The target is a DUF6894 domain-containing protein from the Rhizobium/Agrobacterium group.

Target sequence: MPHYFFHLITADGTERDDEGINFPDLEKAKADAQSSLSEMASDDMAGGRATKYKGVEIADSQGNVVAKVNVNNSVN

Starting nanobody (VHH), numbered sequentially along the chain: QVQLVESGGGLVRTGGSLRLSCAASGSDFPILRAKWYRQAPGLQREWIATIWFIYAPQYASSVEGRFTGSRENEETVYLYLNNLEPEDTAVYYCEVKLAGSPEKYWGQGTQVTVSS

Computed backbone of the complex, before any changes:
Amino acid sequence: MPHYFFHLITADGTERDDEGINFPDLEKAKADAQSSLSEMASDDMAGGRATKYKGVEIADSQGNVVAKVNVNNSVN
Amino acid sequence: QVQLVESGGGLVRTGGSLRLSCAASGSDFPILRAKWYRQAPGLQREWIATIWFIYAPQYASSVEGRFTGSRENEETVYLYLNNLEPEDTAVYYCEVKLAGSPEKYWGQGTQVTVSS
Repeated sequence: MPHYFFHLITADGTERDDEGINFPDLEKAKADAQSSLSEMASDDMAGGRATKYKGVEIADSQGNVVAKVNVNNSVN
Repeated sequence: QVQLVESGGGLVRTGGSLRLSCAASGSDFPILRAKWYRQAPGLQREWIATIWFIYAPQYASSVEGRFTGSRENEETVYLYLNNLEPEDTAVYYCEVKLAGSPEKYWGQGTQVTVSS
């Protein structure tokens, strides 16, 4: 099962994912990153906070960036 | 079939603490995030926390500093409720998404009652 790392890109810098998580495939990992960025922004707004998220870099177990998901751009 | 169960509610005195549990079973994939809500009688359901597997947790201002979420494992998320007050009385719900699926799962809720 593929293992991916989701590095969160924010206005304050990158929050690195050192553990990673198993996904069925890269397309599902990209879809989850997209929906997660939207949910995090909505939750911050509900909590009275300004959103700071810009995107997610998805890396494989070898450290290669295999996808980038952006708040303002779709990575289809 | 995925099943989601909230538990850990109960009756506690003002200032008390509880640990709520949100457990998913029947899937090969881990919890991506658990989103906690509560609903008191006659009020609208209120978002209170989102506990991510891979991202930092988020909290509503009404509970920040008092409630803390954590991932126990791939199937279970906890929400620690500290310094409880009567206004925290509600049924607490957990909405779960699993890694690799857009599907959302809800449990039956767990009652939290805080007495003075």

All structures here were computer models, and effects on binding were predicted by scoring their interfaces, not measured.

## Design 1: positions 55, 58 and 100

The nanobody received Tyr55 to Phe and Gln58 to Arg in CDR2, plus Gly100 to Ala in CDR3, and predicted binding was improved. Phe55 kept the tyrosine's packing on target Phe6, Leu8 and Met40, a greasy patch suited to a plain aromatic ring, but lost target Val56. Gln58 had hydrogen-bonded to the target's Met40 backbone and Asp44, whereas Arg58 lay against target Tyr53 and hydrogen-bonded to it.

Ala100 retained the backbone hydrogen bond to target Asp32 and added packing on Phe23 and Pro24. Binder Lys97 switched its salt bridge from target Glu39 to Asp32, and binder Lys104 took up Glu39. No single substitution could be credited, and all three were carried into the template, the best design so far.

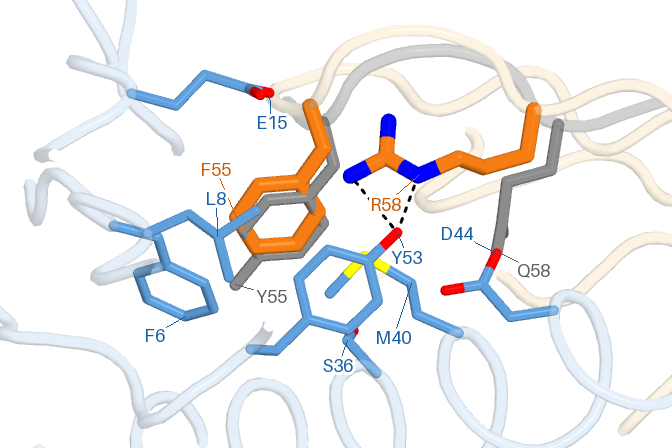
Tyr55 to Phe and Gln58 to Arg, with old side chains in gray, new ones in orange, and target residues including Phe6, Leu8, Met40 and Tyr53 in blue. Only one of the repeated predictions is pictured each time, with dashes for its possible hydrogen bonds; only those that persist from model to model count as bonds in the text.

## Design 2: positions 29 and 58

Phe29 to Ile in CDR1, together with Arg58 to Lys, was predicted to destabilize the complex greatly. Phe29 had rested on target Met1 and Pro24, but the shorter isoleucine found no lasting partner. Lys58 formed a salt bridge with target Glu15 in place of the arginine's contacts with Tyr53. Binder Pro30 also left target Ile21, and binder Thr50 lost its hydrogen bond to Asp43. Either substitution could have been responsible, and neither was kept.

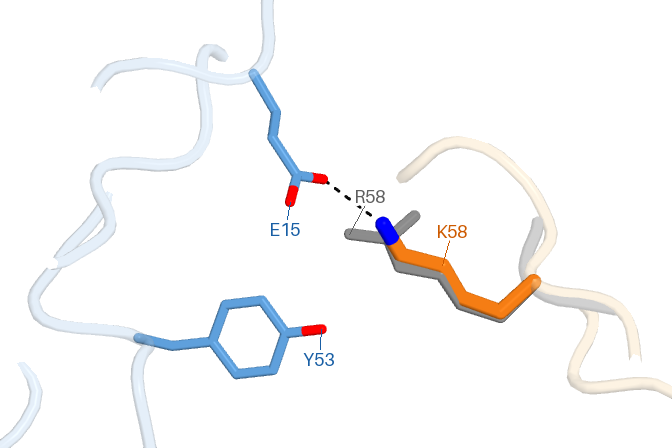
Arg58 to Lys near target Glu15 and Tyr53, with the old binder superposed on the new pose.

## Design 3: positions 52 and 56

With Trp52 to Tyr and Ala56 to Pro, both in CDR2, predicted binding was sharply reduced. Trp52 had covered Ser36, Glu39 and Met40 on a target helix. Tyr52 made new hydrogen bonds there, including to Asp43, but no longer covered Ser36. Pro56 touched target Tyr53 and lost the alanine's backbone hydrogen bond to Glu15, a bond proline cannot donate. Binder Phe55 shifted off target Phe6, suggesting that the loop had been reseated less favorably. The template stayed as it was.

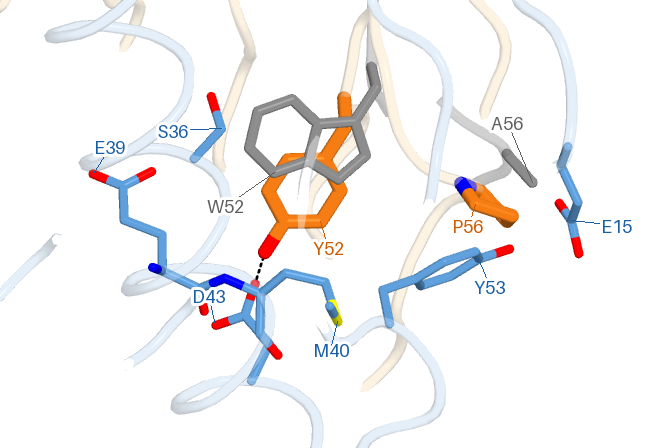
Trp52 to Tyr and Ala56 to Pro beside target Glu15, Ser36, Glu39, Met40, Asp43 and Tyr53.

## Design 4: position 52

Trp52 to Arg, on its own, was far inferior by the score and was discarded. The arginine kept contact with target Met40 and formed a salt bridge with Asp43, but gave up packing on Ser36 and Glu39. As in design 3, binder Ile54 lost target Asp17 and binder Ala99 lost Ile21. New polar bonds apparently could not replace the broad indole ring, which may also have supported neighboring contacts.

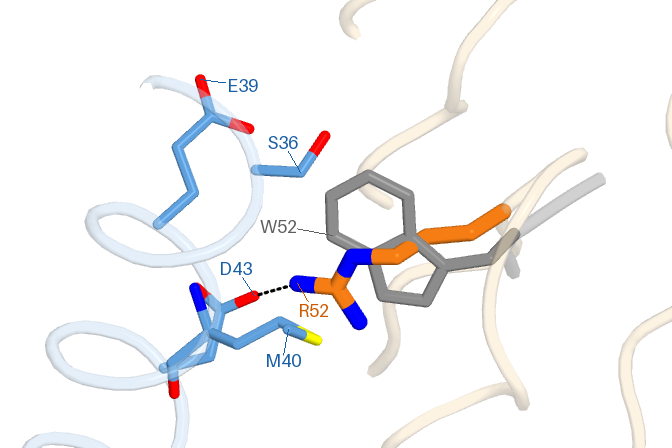
Trp52 to Arg against target Ser36, Glu39, Met40 and Asp43.

## Design 5: positions 35 and 56

Lys35 to Arg in CDR1 and Ala56 to Asn left predicted binding essentially unchanged. Lys35 had paired with both Glu39 and Asp43 of the target, while Arg35 paired only with Asp43. Asn56 packed and hydrogen-bonded against target Glu15, which the alanine had bonded through its backbone. Both substitutions may have been harmless, or a loss may have offset a gain. The template was retained.

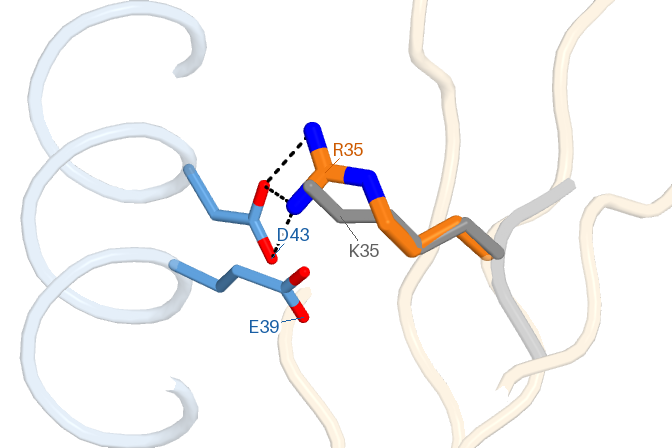
Lys35 to Arg facing target Glu39 and Asp43.

## Design 6: position 33

Arg33 to Leu in CDR1 reduced predicted binding. The arginine had formed a salt bridge with target Glu39, and leucine could only rest against that residue. Binder Trp47 gained a hydrogen bond to target Asp43, while binder Ala99 lost Ile21. Removing a positive charge beside the acidic helix was the likely cost, and Arg33 stayed.

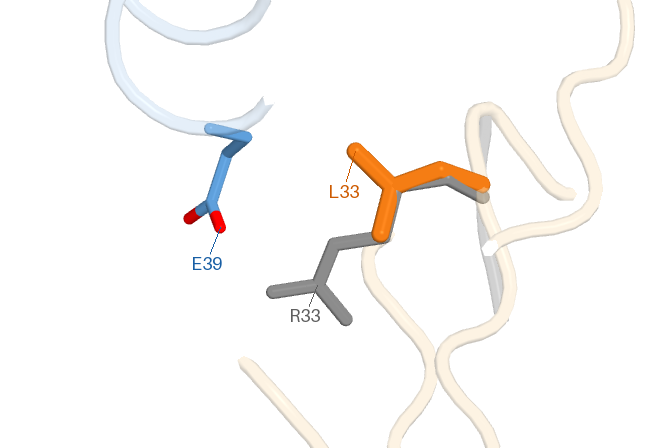
Arg33 to Leu next to target Glu39.

## Design 7: positions 97, 99 and 100

The CDR3 substitutions Lys97 to Arg, Ala99 to Leu and Ala100 to Gly were together predicted to destabilize the complex severely. Arg97 kept the salt bridge to target Asp32 and also reached Ser35 and Glu39, but binder Lys104 lost its own bridge to Glu39. Leu99 touched target Phe23 as well as Ile21, while binder Pro30 came off Ile21. Gly100 kept its backbone bond but gave up packing on target Phe23 and Pro24. Crowding at 99 and the missing methyl at 100 were both plausible causes. None of the three was adopted.

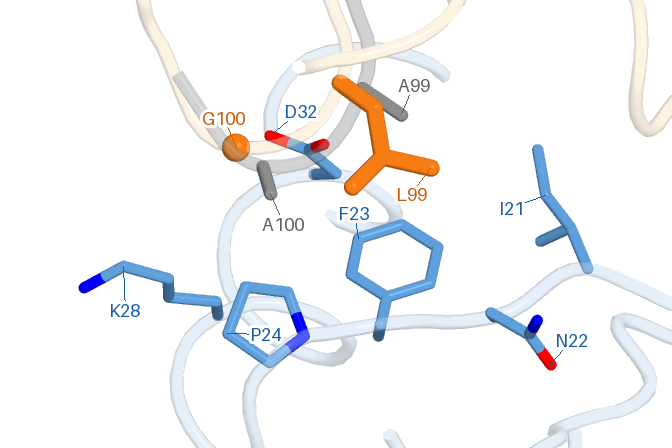
Ala99 to Leu and Ala100 to Gly near target Ile21, Phe23, Pro24 and Asp32.

## Design 8: position 98

Leu98 to Phe in CDR3 improved predicted binding. Neither side chain touched the target consistently, and the only new contact was a hydrogen bond from framework Ser61 to the backbone of target Gly47. The contacts did not explain the gain, although the ring might have steadied the loop. Phe98 entered the template.

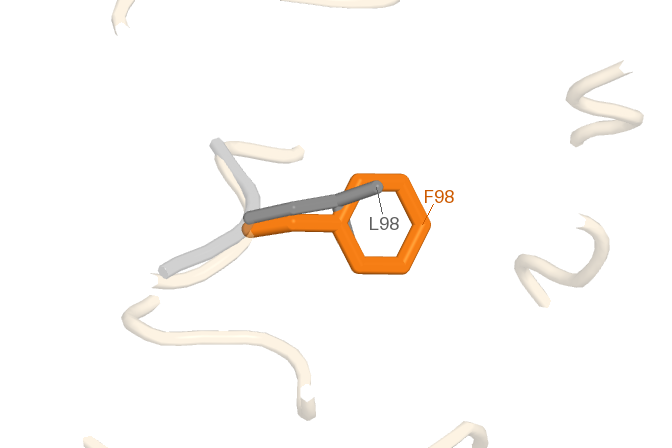
Leu98 to Phe, with no target residue near enough to be drawn.

## Design 9: position 99

Ala99 to Ile was inferior by the score. Alanine had fitted against target Ile21 and Phe23, whereas isoleucine held only Phe23. Binder Phe53 lost target Glu19, and binder Pro30 lost Ile21, as it had in the design carrying Leu99. The site seemed to have little room for a larger side chain, and the template kept alanine.

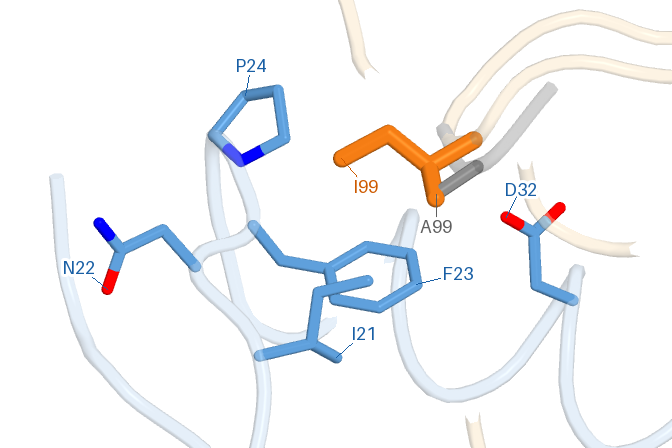
Ala99 to Ile beside target Ile21, Phe23 and Pro24.

## Design 10: positions 58 and 59

Predicted binding was about the same after Arg58 to Gln and Tyr59 to Trp in CDR2. In the current template, Arg58 formed a salt bridge with target Glu15 besides contacting Tyr53. Glutamine exchanged these for its original hydrogen bonds to the target's Met40 backbone and Asp44. Trp59 preserved the backbone hydrogen bond to target Arg49, and binder Trp47 and Ser61 lost Gly47. Position 58 appeared to have alternative sets of workable polar partners. The pair was not carried forward.

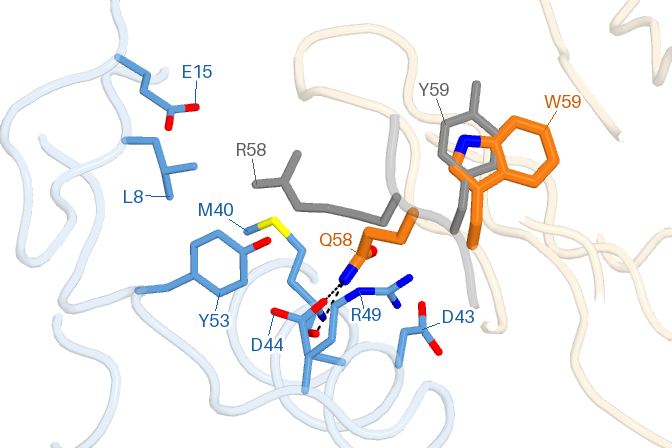
Arg58 to Gln and Tyr59 to Trp among target Glu15, Met40, Asp44, Arg49 and Tyr53.

## Design 11: positions 54 and 59

Ile54 to Val and Tyr59 to Asn, both in CDR2, were predicted to stabilize the complex. Val54 kept the isoleucine's contacts with target Phe6, Asp17 and Ile21 and added Gly20, perhaps because a smaller side chain could settle closer. Asn59 supplemented the backbone bond to target Arg49 with further hydrogen bonding to that residue. Binder Trp47 lost target Ala46, and binder Trp52 lost Glu39. The two substitutions were not tested separately, and both joined the template.

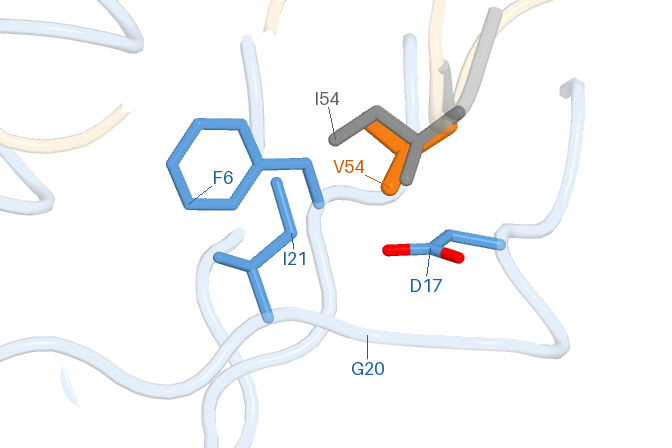
Ile54 to Val against target Phe6, Asp17, Gly20 and Ile21.

## Design 12: positions 54, 59 and 100

Val54 to Ile, Asn59 to Tyr and Ala100 to Gly restored the starting residues at these positions, and predicted binding was reduced. Ile54 lacked the valine's contacts with target Asp17 and Gly20, Tyr59 held Arg49 only through its backbone, and Gly100 lost Phe23 and Pro24. Binder Lys104 also lost its salt bridge to target Glu39, which now lay near the like-charged binder Glu95. The result supported keeping Val54, Asn59 and Ala100 as a set, without showing which mattered most.

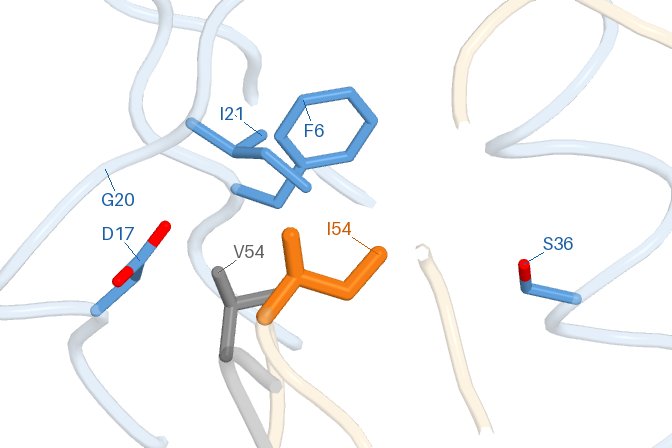
Val54 to Ile near target Phe6, Asp17, Gly20 and Ile21.

## Design 13: positions 32 and 58

Leu32 to Tyr in CDR1, combined with Arg58 to Tyr, proved inferior by the score. Binder Leu32 had touched only target Asp32. Tyr32 also reached target Phe6, Phe23 and Ser36, and hydrogen-bonded to Ser36 and the Asp32 backbone. Tyr58 left target Glu15 and Tyr53 for Asp43 and Asp44. Meanwhile, binder Val54 lost target Gly20 and binder Asn59 lost its additional bond to Arg49. The new contacts apparently did not repay these losses and the missing salt bridge, so the template stood.

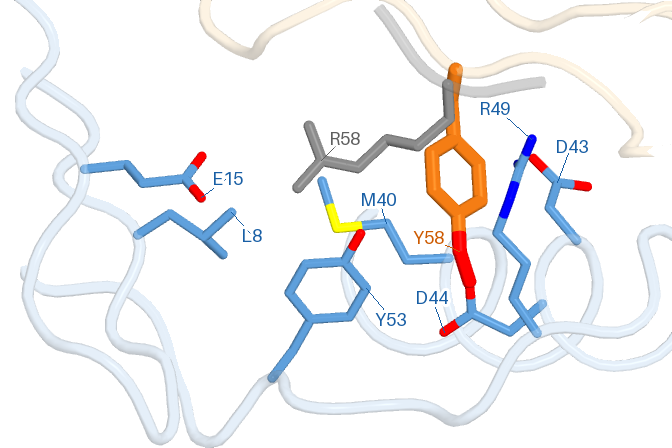
Arg58 to Tyr among target Glu15, Asp43, Asp44 and Tyr53.

## Design 14: position 55

Phe55 to Leu greatly reduced predicted binding. Leucine still touched target Phe6 and Met40 but fell short of Leu8. Here too, binder Val54 lost target Gly20 and binder Asn59 lost its additional bond to Arg49. Hydrophobicity alone seemed insufficient, and the patch probably needed the reach and flat face of an aromatic ring. Phe55 was retained.

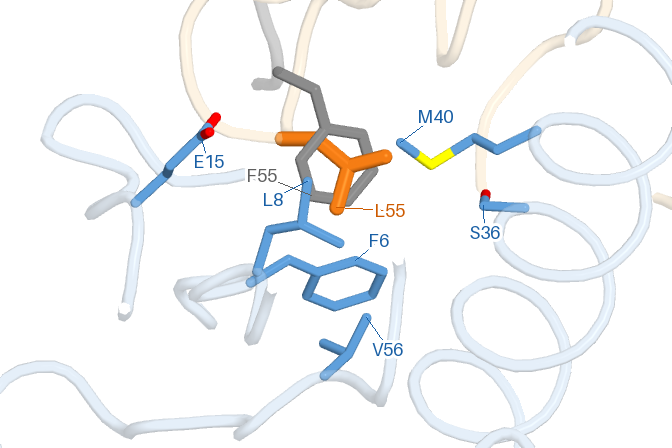
Phe55 to Leu at the patch formed by target Phe6, Leu8 and Met40.

## Design 15: position 55

A large destabilization of the complex was predicted for Phe55 to Glu. The glutamate lost target Phe6, Leu8 and Met40 and only grazed Tyr53, while binder Val54 came away from target Phe6 and Gly20. A carboxylate is costly to bury among nonpolar side chains, which probably explained why it left the patch. The substitution was not kept.

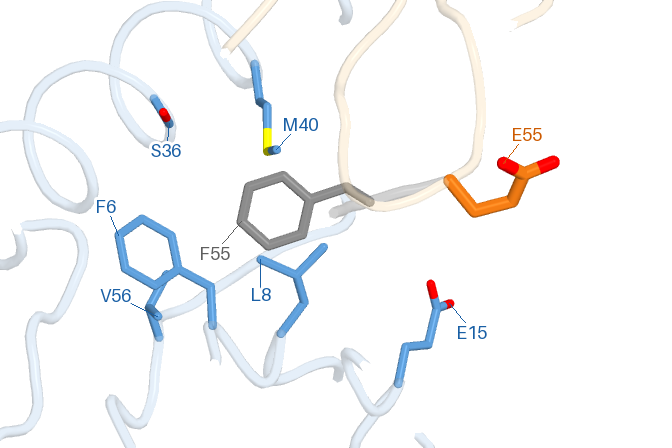
Phe55 to Glu near target Phe6, Leu8, Glu15 and Met40.

## Design 16: positions 29, 53 and 58

Phe29 to Lys, Phe53 to Met in CDR2 and Arg58 to Lys together reduced predicted binding. Lys29, like Ile29 earlier, did not hold target Met1 and Pro24. Met53 kept target Ile21 but lost Glu19. Lys58 hydrogen-bonded to target Tyr53 without the arginine's salt bridge to Glu15. Each substitution gave up an interaction, so the loss could not be assigned to one of them, and the template was unchanged.

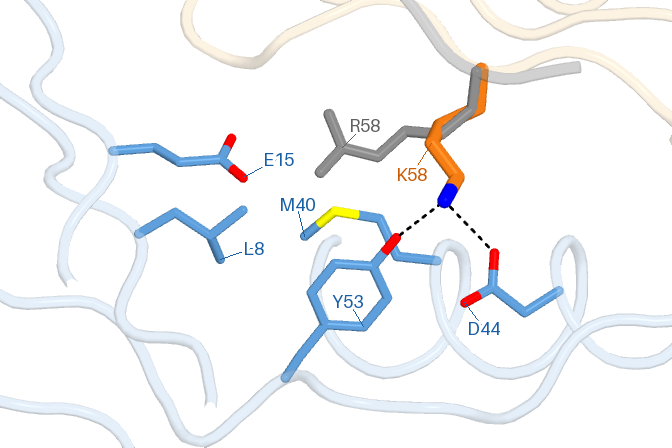
Arg58 to Lys near target Glu15 and Tyr53.

## What the predictions favor

Design 11 was the best overall. It carried Ile54 to Val, Tyr55 to Phe, Gln58 to Arg, Tyr59 to Asn, Leu98 to Phe and Gly100 to Ala. Its predicted binding was greatly improved over the starting nanobody, and its interface was modelled with confidence.

Final sequence: QVQLVESGGGLVRTGGSLRLSCAASGSDFPILRAKWYRQAPGLQREWIATIWFVFAPRNASSVEGRFTGSRENEETVYLYLNNLEPEDTAVYYCEVKFAASPEKYWGQGTQVTVSS

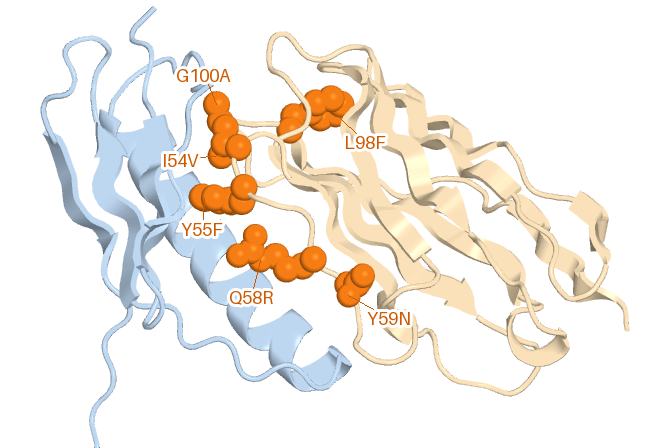
The final complex, with the target in pale blue, the binder in pale orange and side chains that differ from the start as orange spheres.

The predictions favored large aromatic side chains at the center of CDR2: Phe55 on the target's Phe6, Leu8 and Met40, and Trp52 on its Ser36 and Met40. Binder Phe29, on target Met1 and Pro24, also looked worth keeping, although it was only replaced alongside other substitutions. Small nonpolar residues suited the target's stretch from Gly20 to Pro24, most clearly Ala99, with Val54 and Ala100 favored in combinations.

Positive charges complemented the target's acidic helix, with binder Arg33, Lys35 and Lys104 at Glu39, Lys35 also at Asp43, and Lys97 at Asp32. Of these, only Arg33 was tested alone. Binder Arg58 and Asn59 supplied polar bonds to target Glu15, Tyr53 and Arg49, though a Gln58 and Trp59 pairing was tolerated. Phe98 was favored without a direct contact.

The predictions argued against a smaller or acidic residue at binder position 55, trading Trp52 for polar bonds, removing the charge at 33 and adding bulk at 99. Proline at 56 was also suspect, though never isolated.